# Reading an antibody's interface with a halobacterial cupin

The starting design is an antibody Fv, a VH chain paired with a VL chain, and it cannot be placed reliably on its target, a cupin domain-containing protein from Halobacteria. All structures and binding effects here are computed, not measured.

Target: MPKVGIGVTDGPREATINRSEANPLLPEDGGMTVETVTPDELEAAESTPGVVRETVFETANNVMVRSRVAPGTTTGWHHHGDRHVYGYVIEGSGAVEYGSSGGETAETSTGEFFYISPGTVHRDINPTSEETVVLVNFVGTGPAVVNVDGPGAE

Starting design: VH: QVQLQQSGPRLVRPSQTLSLTCAISGDSIGRRFIVWSWIRQSPSRGLEWLGRTLYGEKWYNDYAVSVKSRITVNPDTSRNQFTLQLNSVTPEDTALYYCARQSFRGGGGAFDYWGQGTLVTVSS VL: QSALTQPASVSGSPGQSITISCTGTSSDIGLADNVSWYQQHPDKAPKVLLYDVTKRASGVSSRFSGSKSGNTASLTISGLQAEDQADYHCSSQNSGPHWVFGGGTKLTVL

A model of the two together, with the target as the first chain:
């Protein structure tokens, strides 16, 4: 399945984030500010099957999202290009399968943190009966999600 | 080294409850994201997934729509086993019942270990 | 009846290659990355052959291979041997937390 990256698209829109689109961006005009957003203000974006991403904040080199992973979800294999992924599980349980043969598993649950390095092919799993909610930062530039056929593929 | 040993009655009367047990050796029922499932097989339906239990942050159960109103799957961590209860059985529940393990730890949820099977006949 | 459709029977001679298909809807198999295949000899429990479409389980001969295109997964057995005579079942995770099976294929080695 093709997937929709959050915050950065190819084509006419700039890969860098100017102060123009989607969710509020931090100003670059010399004004210092603090921005907040409530959960009710978040809107679902087009996402991969089983994963709904809600953009929280987007700056030139970071997209912060709240991801909702539906019950029974196993995503396709993917990586995040040059981006570093920093995550925190707000609620629920899940796992990440990775490694050159796909045999490595990293498990997380409520209150735990995870990190996925650039180019790491993985897939995300919620084998439970309830939604898992995760806060994620995609740090860097370029495409946020690149789908691949599996471990050992580009 | 993982072995699943089934036990339970082979004959159940209509309207009664079918009860089967699957004892686990070589693994722990509470290991995260290892799924413990019940599957049955009949000539008319082939293999049919019935339901599962798994531990993630808590115990989760999911059941096939066709049996959801009648089925319960229970883990028992103290005995390292899990059970199937299927209420209000009819002759259509006559089948060979299997327990099986599924692993999301590198196996994509495949049923990698199976019990020996228990042929259950529902008949007056 | 089965969510996944397999041919009821397939036959081949020793040394030949055969392919067993497994077809379903987009939600039952087309979108799945975790199709698995099982071999079942008479009076025995099923035994996993392949998982994640193409990967062989431990100890499974390289004569067994798998693929998927669109809504159809395939199991190919090359160099057919007498002991390959068995029933073969496919399975996949549908779009929810549930699993579906094919109706099974009886392979006869002539």

Residues are numbered sequentially along each chain. Each mutant is compared with the parent, meaning the best design so far.

## 1. VL Q93F

Should we worry that VL Q93F might wreck binding?

Prediction: No, it seems to leave binding alone. A polar amide in CDR-L3 becomes an aromatic ring, but neither version docks clearly enough to compare contacts. The parent stays.

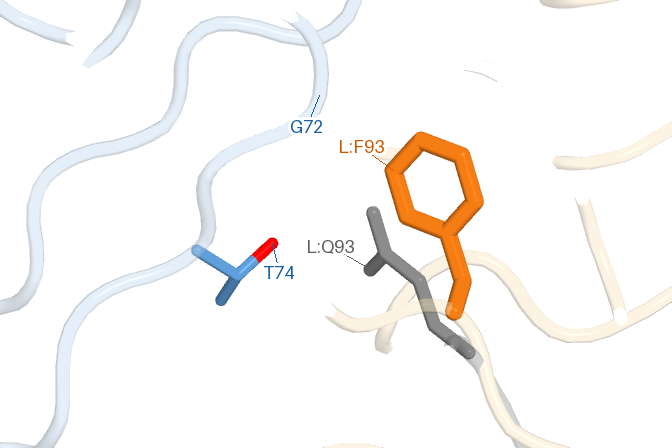
VL Q93F, with the old side chain gray, the new one orange, and target G72 and T74 blue. Each close-up shows one of several predicted models, with close polar atoms joined by dashes; some don't hold up in repeat predictions, and the text doesn't count them.

## 2. VH L54W

True or false: VH L54W strengthens binding?

Prediction: False; binding gets weaker. Tryptophan may be too bulky for this CDR-H2 position, though without a reliable pose that is a guess. Leucine stays.

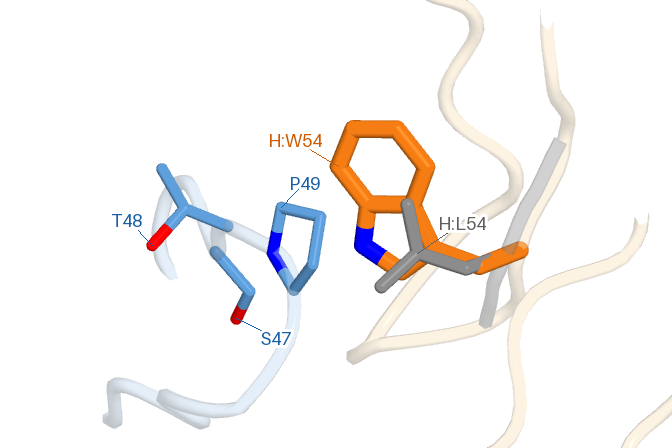
VH L54W with target S47, T48 and P49, the old binder laid onto the new pose.

## 3. VH L54V

Does VH L54V help, hurt, or do neither?

Prediction: It hurts. The pose is still uncertain, but since a larger and a smaller hydrophobic side chain both lose, leucine's size and shape may matter. We keep it.

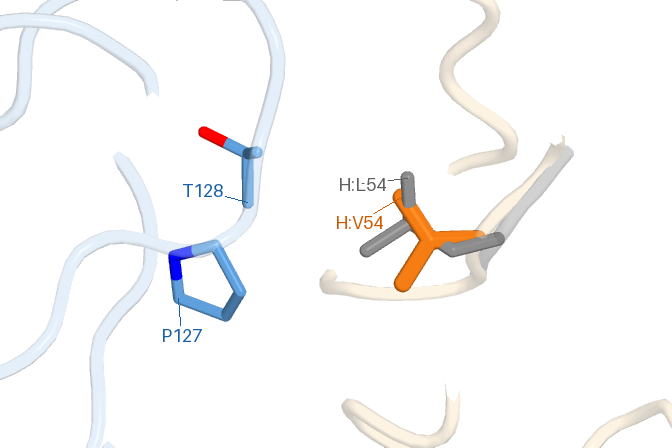
VH L54V with target P127 and T128.

## 4. VH E57S

Is VH E57S enhancing, neutral, or detrimental for affinity?

Prediction: Detrimental. The swap takes both reach and negative charge from this CDR-H2 residue, and no dependable contacts tell us which matters. Glutamate stays.

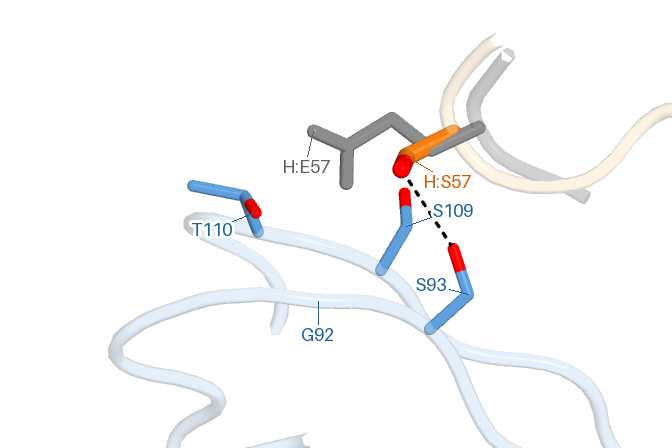
VH E57S with target G92, S93, S109 and T110.

## 5. VH R52I

Is there reason to fear that VH R52I harms binding?

Prediction: Yes, binding is expected to worsen. Isoleucine lacks the charge and hydrogen-bond donors of this CDR-H2 arginine, although the unsettled pose identifies no lost partner. The swap is dropped.

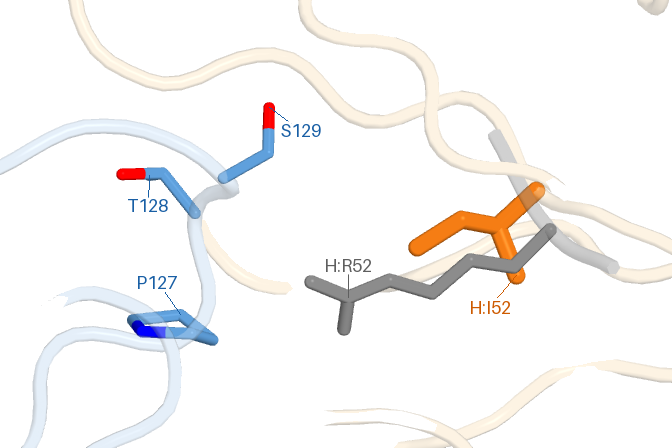
VH R52I with target P127, T128 and S129.

## 6. VH G106Y

True or false: VH G106Y tightens binding?

Prediction: False; binding weakens. Tyrosine adds bulk and restricts the backbone, either of which could disturb CDR-H3, but the placement is too doubtful to say. Glycine stays.

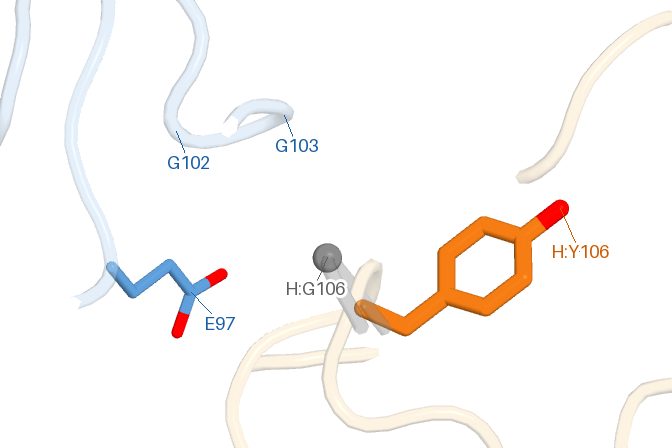
VH G106Y with target E97, G102 and G103.

## 7. VL K55R

How would you rate VL K55R: helps, hurts, or neutral?

Prediction: It helps. The lysine design had no trustworthy pose, whereas the new CDR-L2 arginine rests against target P151. Both are positively charged, so the gain may come from arginine's longer reach or its flat guanidinium group. This mutant becomes the parent.

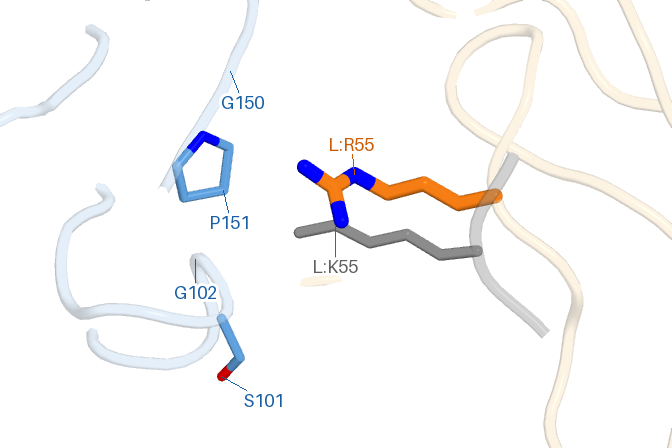
VL K55R with target S101, G102, G150 and P151.

## 8. VH G56E

Would you class VH G56E as enhancing, neutral, or detrimental?

Prediction: Strongly enhancing. Glycine in CDR-H2 only grazes target S93. Glutamate hydrogen-bonds to that loop serine and lies against both it and target T128, plausibly because a carboxylate suits a patch rich in hydroxyls.

The interface shifts elsewhere too. VH R32 gains hydrogen bonds to target S93 and the backbone of target T108, while packing is lost between VH F33 and target S93, VH Y60 and target S129, and VL R55 and target P151. The benefit may therefore include a wider reseating. We carry the swap forward.

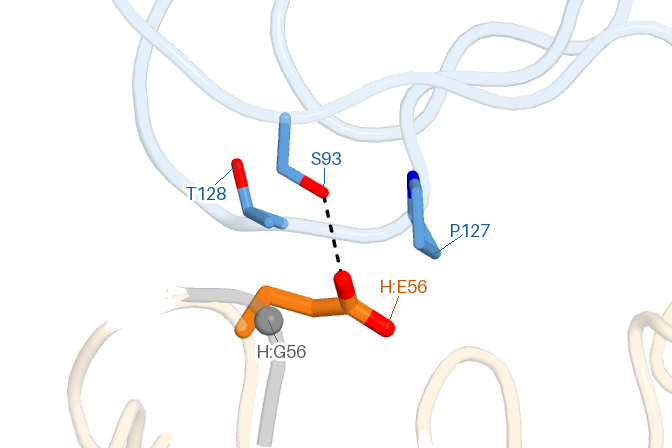
VH G56E with target S93, P127 and T128.

## 9. VH R32Y

Should we worry that VH R32Y might spoil binding?

Prediction: Yes, binding should be far worse. This CDR-H1 arginine lies along target E107, forms a salt bridge with it, and hydrogen-bonds to target S93 and the T108 backbone. Tyrosine merely brushes E107.

VH E56 also loses its hydrogen bond to target S93, and a new one from VH E57 to target S109 apparently cannot compensate. A neutral ring seems a poor substitute for a charged group with several donors. Arginine stays.

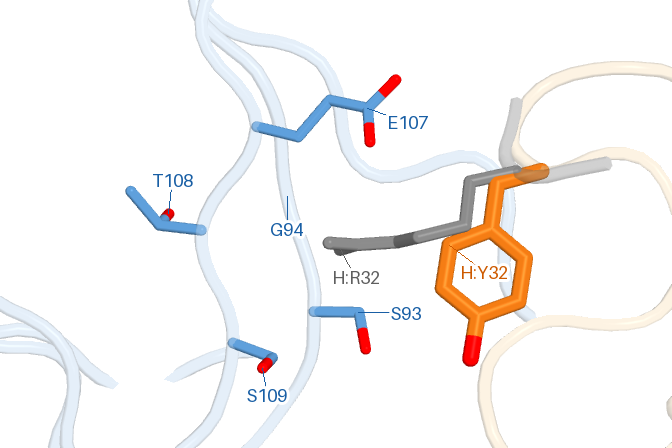
VH R32Y with target S93, E107, T108 and S109.

## 10. VH F33L

True or false: VH F33L strengthens binding?

Prediction: True, binding improves. Phenylalanine in CDR-H1 sits against target G94, A95, E107 and P127, and leucine keeps all but E107. Meanwhile VH R32 gains a hydrogen bond to the backbone of target G94, VH E56 meets target P127, and VH E57 meets target S93.

The smaller side chain probably preserves the nonpolar contact while letting its neighbours settle closer. This mutant is the new parent.

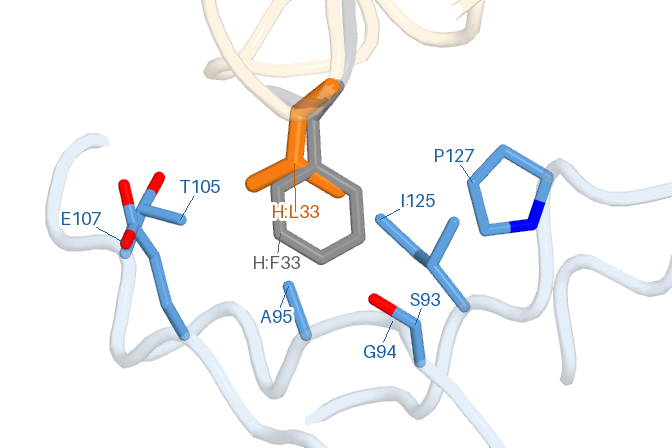
VH F33L with target S93, G94, A95, E107 and P127.

## 11. VL L31Y

Does VL L31Y help, hurt, or come out neutral?

Prediction: Neutral. Leucine in CDR-L1 has no lasting contact with the target, while tyrosine reaches target P49 and G50 and hydrogen-bonds to target T73. The added contacts bring no clear gain, and they do not reveal why. The parent stays.

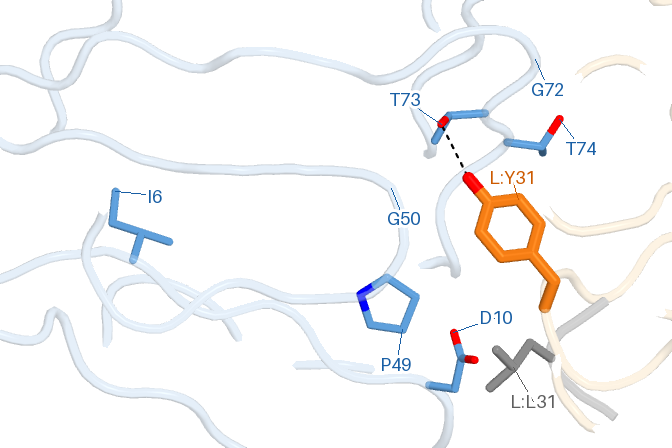
VL L31Y with target P49, G50 and T73.

## 12. VH G106L

Is the effect of VH G106L enhancing, neutral, or detrimental?

Prediction: Detrimental. The backbone of this CDR-H3 glycine hydrogen-bonds to target E97, whereas leucine holds no consistent contact. Elsewhere VL L31 meets target P49, and VL R55 gains a salt bridge with target E97 but comes near the like charge of target R123.

Since tyrosine also loses here, the loop may need glycine's small size or flexibility to present its backbone. We keep glycine.

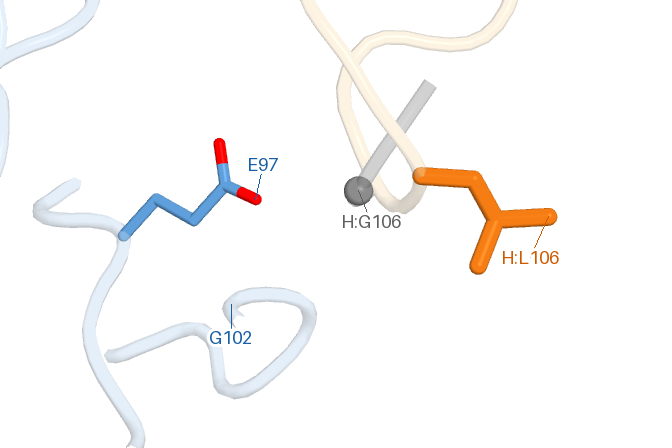
VH G106L with target E97 and G102.

## 13. VH E57S

On the present parent, should we worry about VH E57S?

Prediction: Yes, binding is again expected to worsen. Glutamate lies against target S93, S109 and T110, hydrogen-bonding to both the side chain and backbone of T110. Serine offers only a hydrogen bond to target S93. It is probably too short to span these loops, which would fit its loss on both parents. Glutamate stays.

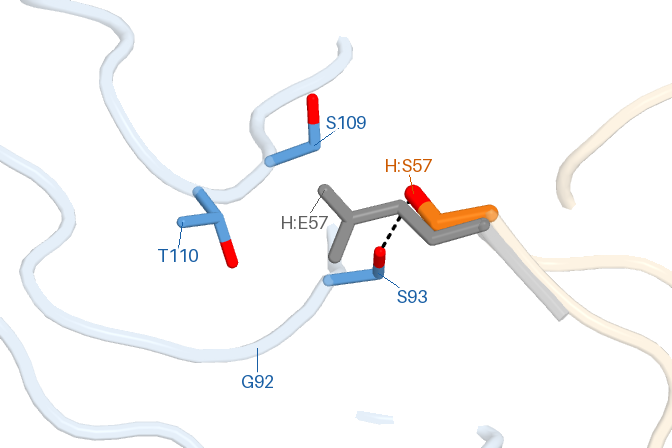
VH E57S with target G92, S93, S109 and T110.

## 14. VL R55Q

True or false: VL R55Q improves binding?

Prediction: False; binding is essentially unchanged. In this parent the arginine touches target S101 and P151 and hydrogen-bonds to the S101 backbone, while glutamine makes no persistent contact. Arginine beat lysine earlier, yet its contacts now look dispensable, perhaps because VH holds the pose. The parent stays.

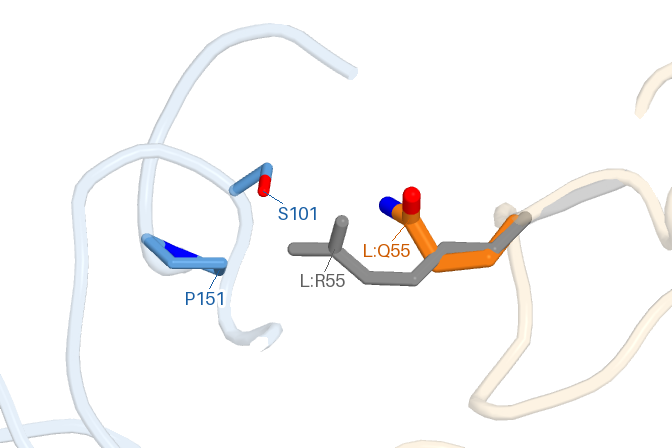
VL R55Q with target S101 and P151.

## The resulting design

The best design carries VH F33L/G56E and VL K55R. It is predicted to bind far better than the start, with a confidently modelled interface.

Final design: VH: QVQLQQSGPRLVRPSQTLSLTCAISGDSIGRRLIVWSWIRQSPSRGLEWLGRTLYEEKWYNDYAVSVKSRITVNPDTSRNQFTLQLNSVTPEDTALYYCARQSFRGGGGAFDYWGQGTLVTVSS VL: QSALTQPASVSGSPGQSITISCTGTSSDIGLADNVSWYQQHPDKAPKVLLYDVTRRASGVSSRFSGSKSGNTASLTISGLQAEDQADYHCSSQNSGPHWVFGGGTKLTVL

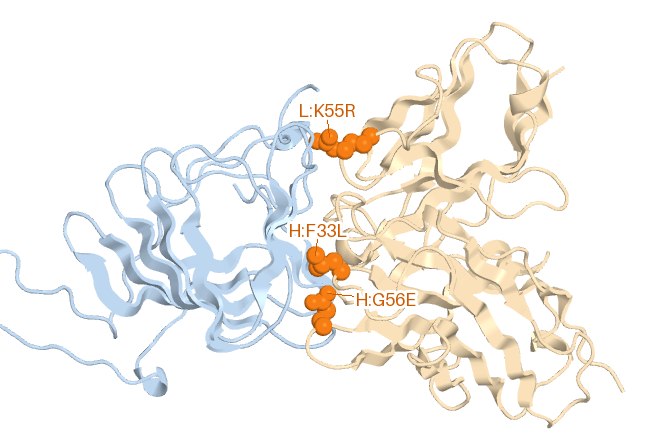
The whole final complex, target pale blue and binder pale orange, with side chains that differ from the start as orange spheres.

## What does this target want?

The predictions favor a polar network around target S93 and E107 to T110. It calls for arginine at VH 32 to pair with target E107, and glutamates at VH 56 and 57 to reach the loop hydroxyls.

Beside it, target P127 appears to suit medium-sized hydrophobic side chains, with leucine preferred at VH 33 and 54. The predictions also favor arginine at VH 52, which bonds to the backbone of target P127, and glycine at VH 106, whose backbone meets target E97. Modelled salt bridges from VH K58, VH R105 and VL D52 to target E130, E107 and R123, respectively, remain untested.

The swaps to avoid, by these predictions, are those that replace VH R32 or R52 with uncharged side chains, shorten VH E57, resize VH L54, or add bulk at VH G106. VL 31, 55 and 93 look more tolerant, and an extra contact there need not mean tighter predicted binding.